The target is a RusA-like Holliday junction resolvase (an endonuclease) from Alphaproteobacteria.

Target sequence: MTSIHITVPGTPQGKGRARFGNGRTYTPAKTVAYEGLIALAAEQAMGACEKLEGPVFLTITATFDIPKSRAKKVAKTMVNGIAWHTAKPDGDNILKAVGDGLNGIVWKDDSQVAFSKCMKMYGEKPGLDILVEVLP

Starting minibinder: MEEIAAVREALEEALSSLRLEAYRRARGGIDEEEERELIKMRERARRVLRHAKPALEYLRMEPKPEEEEELRGAERVYEEALRELQ

Computed backbone of the complex, before any changes:
């Protein structure tokens, strides 16, 4: 089984809402810039490996710092020692940012993603842990 | 701070690869297989630089004063690698 593990440090960002201006739609600059950080991490993880072919499973764990203003709420919502993140950015926007960031690096096109999952939690080390698996 | 370190590390690896390529080409005696490997090294370094530019821009969007020197360091490595690529 072929798998690639990519680690992106820093507070996870989601793909920003497309905006309309000057008669066209565009993605905010921060979103485009964050996808660069994802792409760079993907290049490092791939090394000399060829792009993955066939169907892939994508698993993302997004870890966020606990803001001081939310410490009591986070402690209240812990389950079995896991503090789930239930605020912005939305999981589907994180999936979009990662999909776009990995395009042309890990795979040819994100249409190859047959299954995807994004888990959001609080933790000590903010970042994205991205696992891409190819079925045998 | 971990973001800046990760970007700089990738850039330093790219710069080192470009300098190695230049050294190997200057020495001569490159066979066909080594030529293919040097081309792959350069292509990979080029992709790293392409992605590092928006990554550095991302880090600049919310600069922290205590991280300024570290970010400038990463930007200097980027500029050096860009010059080596030309």
């Amino acid at each position: 089984m072929t798998s690639i593990h990519i680690t992106v440090p820093g507070t996870p960002q989601g793909k920003g809402r497309a905006r309309f201006g000057n008669g066209r739609t565009y993605t905010p600059a921060k979103t485009v810039a964050y996808e660069g950080l994802i792409a760079l991490a993907a290049e490092q993880a791939m090394g000399a490996c060829e792009k993955l072919e066939g169907p892939v499973f994508l698993t993302i764990t997004a870890t966020f710092d606990i803001p001081k203003s939310r410490a009591k709420k986070v402690a209240k919502t812990m389950v079995n020692g896991i503090a789930w993140h239930t605020a912005k950015p939305d999981g589907d926007n994180i999936l979009k940012a990662v999909g776009d960031g990995l395009n042309g690096i890990v795979w040819k096109d994100d249409s190859q993603v047959a299954f995807s999952k994004c888990m959001k939690m609080y933790g000590e080390k903010p970042g994205l842990d991205i696992l891409v698996e190819v079925l045998p | 701070m971990e973001e800046i370190a990760a970007v700089r590390e990738a850039l330093e690896e790219a710069l080192s690869s470009l300098r190695l390529e230049a050294y190997r080409r200057a020495r001569g005696g490159i066979d066909e297989e080594e030529e293919r490997e040097l081309i792959k090294m350069r292509e990979r370094a080029r992709r790293v630089l392409r992605h590092a530019k928006p990554a550095l821009e991302y880090l600049r969007m919310e600069p922290k004063p205590e991280e300024e020197e570290e970010l400038r360091g990463a930007e200097r490595v980027y500029e050096e690698a860009l010059r080596e690529l030309q």

All structures and binding effects described here are computed, not measured.

## Trial 1: E3D, R47I, A52L

The starting binder is the first parent sequence, the design to beat. Its Glu3 rests on target Pro9 and Gly10, Arg47 forms a salt bridge with target Glu43, and Ala52 grazes target Leu40. With E3D, R47I and A52L, the complex is predicted to form far less readily. No reliable binding mode emerges. Isoleucine cannot pair with Glu43, but any of the changes could be responsible.

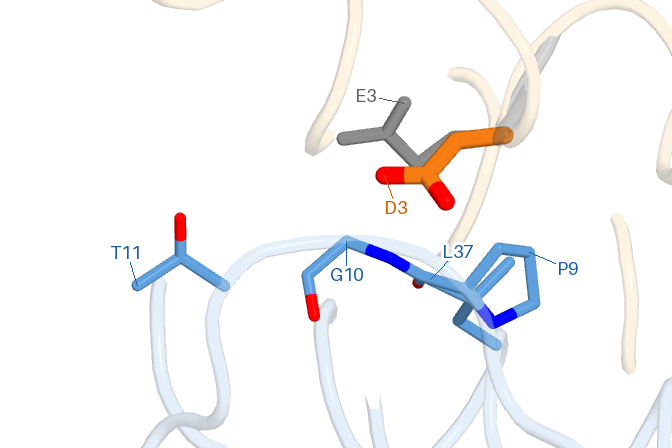
E3D, overlaid on the parent's pose near target Pro9 and Gly10, with the old side chain gray, the new one orange and target residues blue. These views use one predicted model apiece and draw its polar contacts as dashes; the text counts only contacts that most of the models share.

## Trial 2: E13D, V48L, H51L

Binder Glu13 hydrogen-bonds to target Gln44, Val48 sits against target Leu40, and His51 lies on target Ala39, Leu40, Glu43 and Ile105. In the E13D/V48L/H51L variant, the predicted interaction is weakened. Leu51 keeps the histidine's partners and Leu48 shifts to Glu43, while the shorter Asp13 hardly reaches Gln44. Binder Ala10, Tyr58 and Met61 also lose packing, suggesting a generally looser fit.

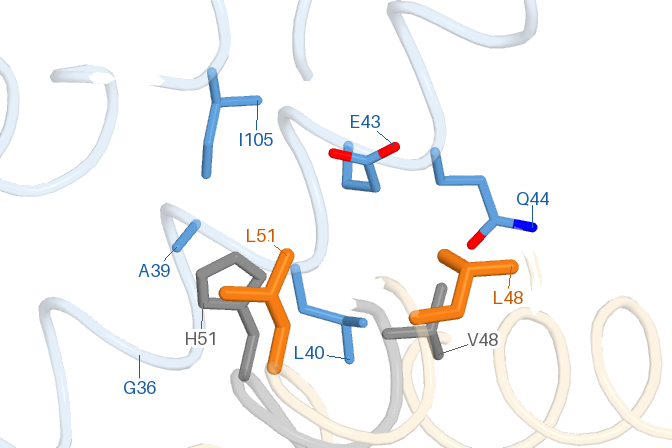
H51L and V48L beside target Ala39, Leu40, Glu43 and Ile105.

## Trial 3: E13D, P54I, E62M

Besides Glu13's bond to Gln44, this trial involves binder Pro54, which lies on target Gly36, and Glu62, which pairs with target Lys30. E13D, P54I and E62M render the binder much less potent in the prediction. Asp13 keeps the hydrogen bond and Ile54 meets target Val32, but Met62 has no stable partner. The lost salt bridge may contribute, as may binder His51 slipping off Glu43 and Ile105.

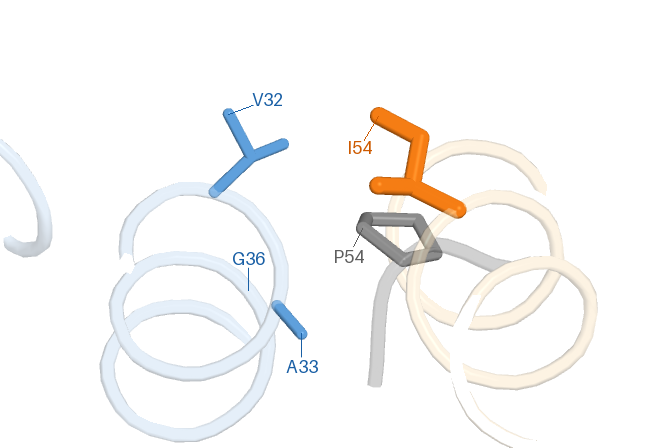
P54I beside target Val32, Ala33 and Gly36.

## Trial 4: A10G

Ala10, in the binder's first helix, nestles against target Leu40 and Gln44. A10G is a predicted loss for binding. Gly10 only brushes Gln44. Removing the methyl group probably costs packing and helix stability, with nothing in this parent sequence to compensate.

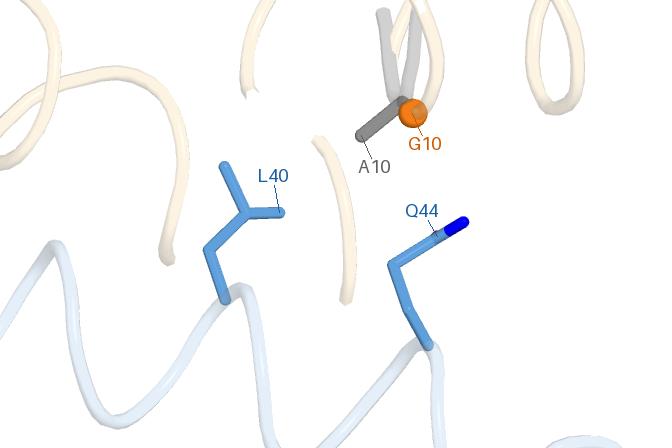
A10G beside target Leu40 and Gln44.

## Trial 5: E2P, A52G, Y58R

Binder Glu2 lightly touches target Pro9 and Lys125, Ala52 grazes Leu40, and Tyr58 spreads across target Gln13, Lys30, Ala33, Tyr34 and Leu37. The model suggests that E2P, A52G and Y58R greatly loosen binding. The variant finds no dependable pose. Replacing a broad aromatic ring with a positive charge near Lys30 is a plausible cause, though glycine may also destabilize the second helix.

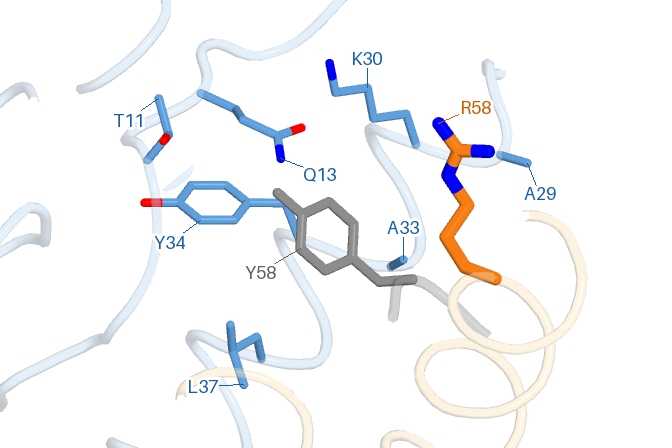
Y58R among target Gln13, Lys30, Ala33, Tyr34 and Leu37.

## Trial 6: R47K, P54A, E62R

Binder Arg47 and Glu62 form salt bridges with target Glu43 and Lys30, respectively, and Pro54 covers Gly36. If the binder undergoes R47K, P54A and E62R, the complex is expected to form much less readily. Its placement becomes uncertain. Arg62 may repel Lys30, and lysine may be a poorer partner for Glu43 than arginine.

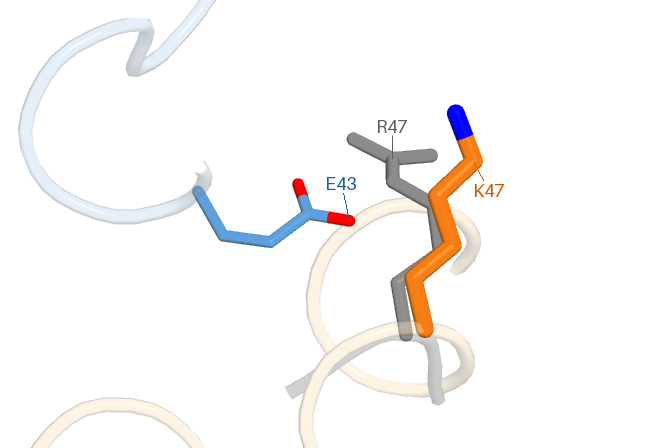
R47K beside target Glu43.

## Trial 7: E3N, R44L, R47K

Binder Glu3 contacts target Pro9 and Gly10, Arg44 leans on target Gly47, and Arg47 pairs with Glu43. In the E3N/R44L/R47K variant, the modeled interaction is greatly weakened. Leu44 still meets Gly47, but Asn3 retains only Pro9, and Lys47 touches Glu43 without a salt bridge. Even a change that conserves charge can lose an ion pair, though its share of the effect is unknown.

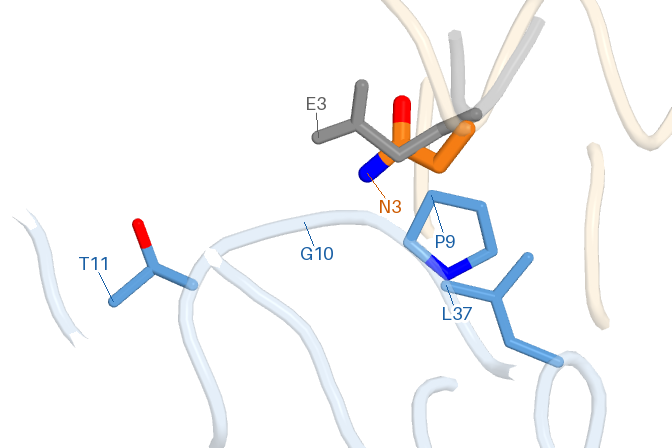
E3N beside target Pro9 and Gly10.

## Trial 8: I39T, H51L, P54I

Binder Ile39 has no lasting target contact, His51 lies on the patch around Leu40, and Pro54 sits over Gly36. I39T, H51L and P54I render the binder more potent in the prediction, and this variant becomes the parent sequence.

Thr39 stays off the target. Leu51 covers Ala39, Leu40 and Glu43, Ile54 reaches both Ala33 and Gly36, and binder Arg44 gains a salt bridge to Glu43. Aliphatic side chains likely suit this largely nonpolar helix face, and replacing proline restores a backbone hydrogen-bond donor. Yet H51L and P54I each appeared in a poorer variant earlier, so the credit belongs to the combination.

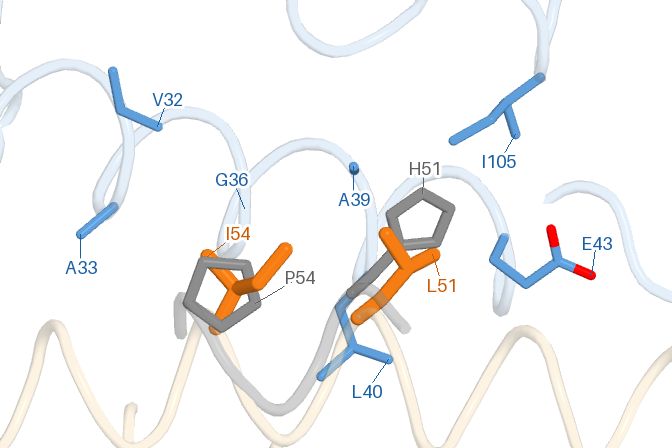
H51L and P54I along target Ala33, Gly36, Ala39, Leu40 and Glu43.

## Trial 9: E2P, A10G, R50K

In the new parent sequence, Glu2 forms a salt bridge with target Lys125, Ala10 contacts Leu40 and Gln44, and Arg50 has no regular partner. E2P with A10G and R50K is a large predicted loss for binding. No convincing complex results, perhaps because the first helix gives up an ion pair and a packing contact together.

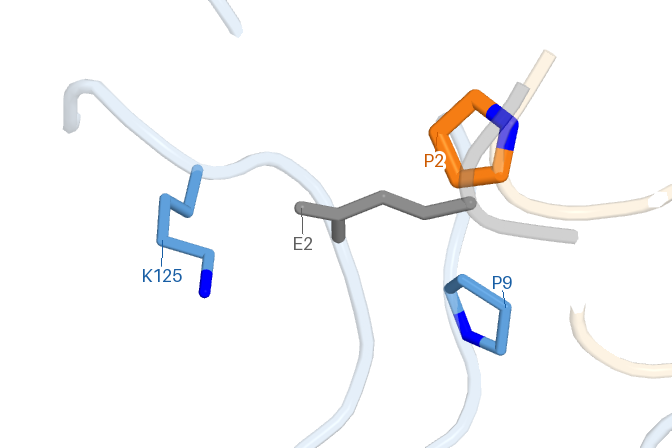
E2P near target Pro9 and Lys125.

## Trial 10: E2P, R50K, E62M

Binder Glu2 and Glu62 pair with target Lys125 and Lys30, respectively, while Arg50 makes no stable contact. The modeled complex suggests that E2P, R50K and E62M loosen binding. Pro2 merely skims target Pro9, Met62 skims Lys30, and Lys50 remains unengaged. Losing both salt bridges is the likeliest explanation.

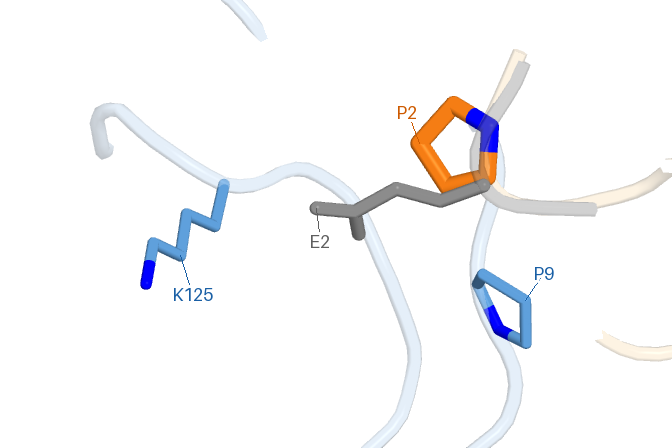
E2P beside target Pro9 and Lys125.

## Trial 11: E13D

Binder Glu13 hydrogen-bonds to target Gln44. With E13D alone, the complex is predicted to form about as readily. Asp13 scarcely touches Gln44, and binder Arg44 loses its bonds to Glu43 and the Gly47 backbone. These polar contacts appear dispensable in this parent sequence.

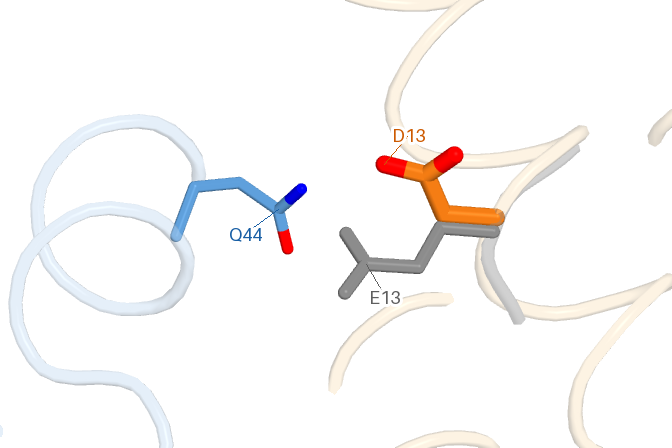
E13D beside target Gln44.

## Trial 12: E9S, E13D, V48L

Binder Glu9 has no steady partner, Glu13 bonds to Gln44, and Val48 lightly touches target Leu40, Glu43 and Gln44. In the E9S/E13D/V48L variant, the predicted interaction is much weakened. Ser9 hydrogen-bonds to Gln44 as Asp13 withdraws, and Leu48 presses on Glu43 and Gln44. However, binder Ala10 loses Gln44, Arg44 its salt bridge, and Ile54 its contact with Ala33. Crowding around Gln44 may displace the binder.

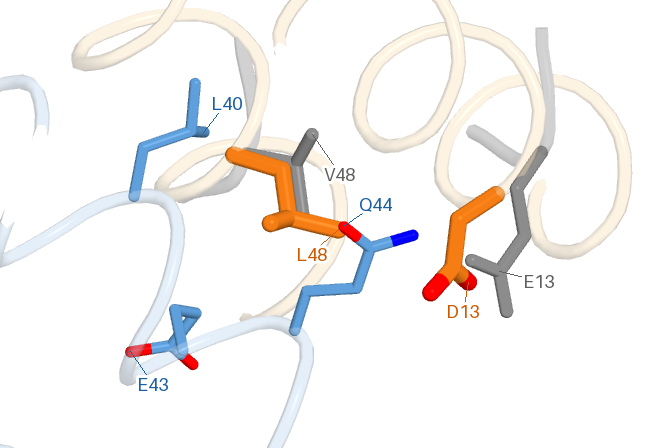
V48L and E13D around target Leu40, Glu43 and Gln44.

## Trial 13: E3K

Binder Glu3 lies against the target's Pro9 and Gly10. E3K renders the binder far less potent in the prediction, leaving no trustworthy pose. Glu3 has no salt bridge to lose, so its contacts do not fully explain this. Since variants carrying the shorter Asp3 or Asn3 also fare badly, both length and negative charge may matter.

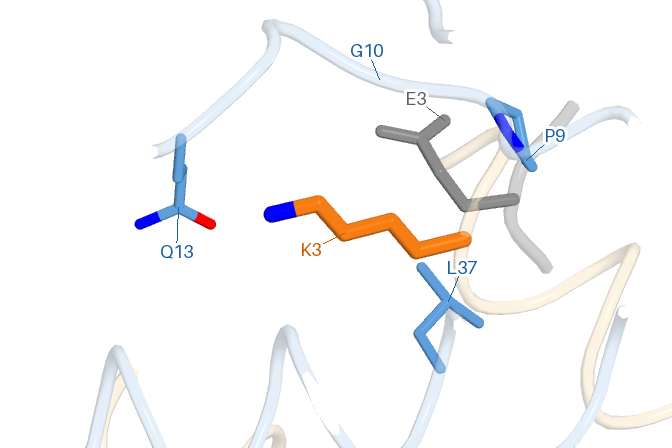
E3K near target Pro9, Gly10, Gln13 and Leu37.

## Trial 14: E9S

Binder Glu9 makes no consistent contact with the target. E9S is predicted to be roughly binding-neutral. Ser9 finds no partner either, and although binder Glu2 lets go of Lys125 and Arg44 of Gly47, neither loss seems to matter much.

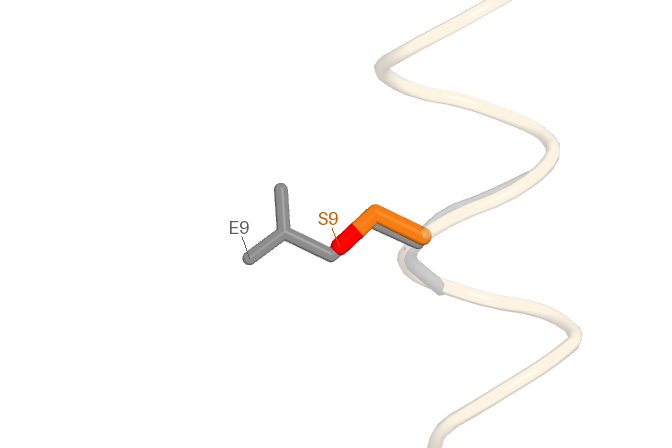
E9S, with no target residue close enough to draw.

## Trial 15: E84A

Glu84, in the binder's third helix, does not engage the target. The modeled complex suggests that E84A leaves binding essentially unchanged. Ala84 is likewise out of contact, which probably explains the tolerance.

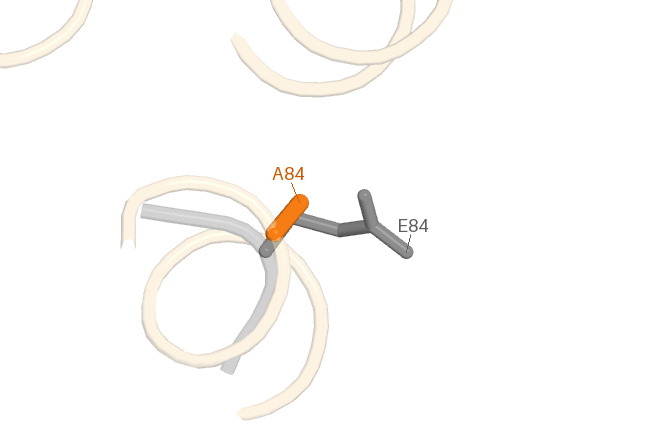
E84A, with no target residue within drawing range.

## Trial 16: E9S, A10G, V48L

Binder Glu9 is unpartnered, Ala10 sits against Leu40 and Gln44, and Val48 grazes those target residues and Glu43. With E9S, A10G and V48L, the complex is predicted to form more readily, and all three are carried into the parent sequence.

Ser9 hydrogen-bonds to Gln44, Gly10 only brushes Leu40 and Gln44, and Leu48 settles on Glu43. Earlier, A10G alone was unfavorable and E9S alone was neutral. Compared with trial 12, this variant keeps Glu13 and shrinks position 10, so glycine may make room for the serine and leucine to fit.

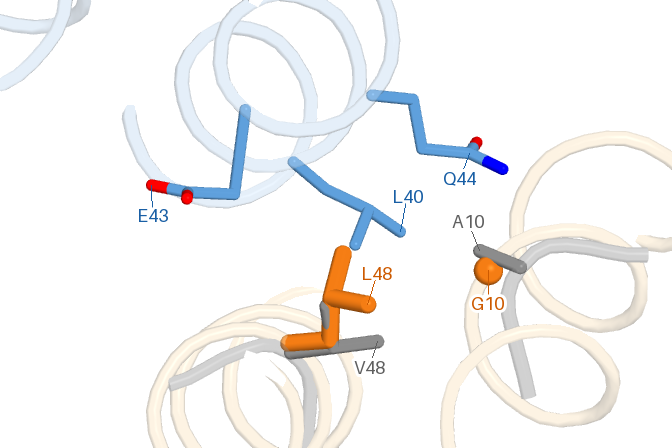
V48L and A10G beside target Leu40, Glu43 and Gln44.

## Trial 17: S9E

Binder Ser9 now hydrogen-bonds to target Gln44. In the S9E variant, the predicted interaction is weakened. The restored glutamate makes only glancing contact with Gln44. This reversal suggests that the short hydroxyl side chain helps once Gly10 and Leu48 are in place.

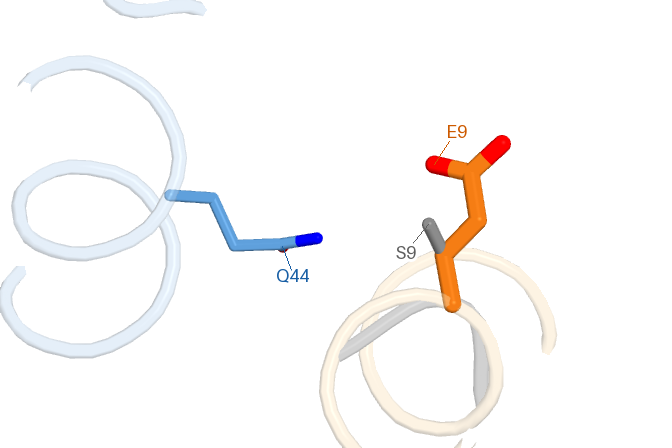
S9E beside target Gln44.

## Trial 18: L59V

Leu59, in the binder's second helix, has no persistent target contact. L59V renders the binder more potent in the prediction and is kept. Val59 does not engage the target either, but neighboring Tyr58 now packs against and hydrogen-bonds to target Gln13, and Ile54 extends to Val32. The effect is probably indirect, with the smaller side chain letting the helix settle differently.

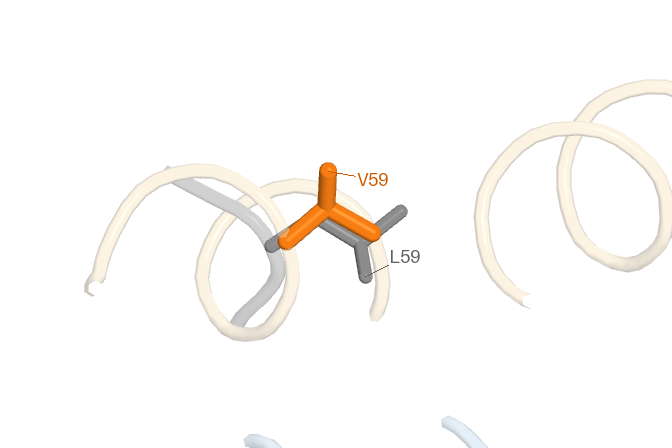
L59V, with no target residue near enough to show.

## What the target wants

The best design combines E9S, A10G, I39T, V48L, H51L, P54I and L59V. It is confidently placed on the target and predicted to bind far better than the starting binder.

Final sequence: MEEIAAVRSGLEEALSSLRLEAYRRARGGIDEEEERELTKMRERARRLLRLAKIALEYVRMEPKPEEEEELRGAERVYEEALRELQ

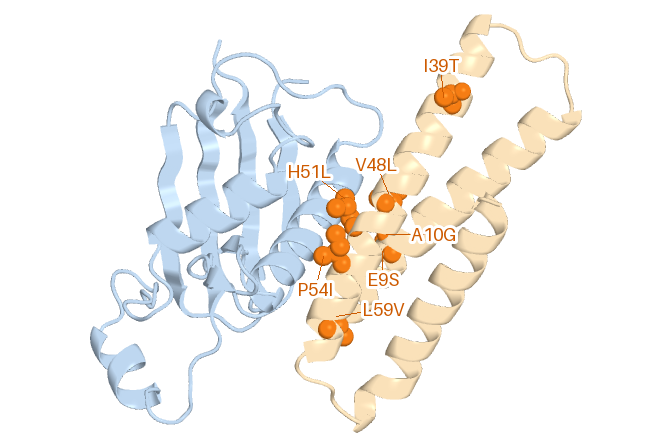
The final complex, with the target pale blue, the binder pale orange and side chains that differ from the start as orange spheres.

The predictions favor a mostly nonpolar surface along the target helix from Ala29 to Gln44. The binder's second helix supplies most of it through aliphatic Leu51 and Ile54, small Ala52 and Ala55, aromatic Tyr58 and flexible Met61, with Val59 helping indirectly. Val7, from the first helix, adds cover for target Leu40.

Around this surface, the predictions favor glutamate at binder position 3, against target Pro9 and Gly10. Target Glu43 is met by binder Arg44, Arg47 and Leu48, and target Gln44 by hydrogen bonds from Ser9 and Glu13.

The clearest changes to avoid are lysine at position 3, glycine at position 10 without Ser9 and Leu48, and glutamate at position 9 once Gly10 and Leu48 are present. Replacing Arg47, Tyr58 or Glu62 also looks risky, although those changes appear only in combinations.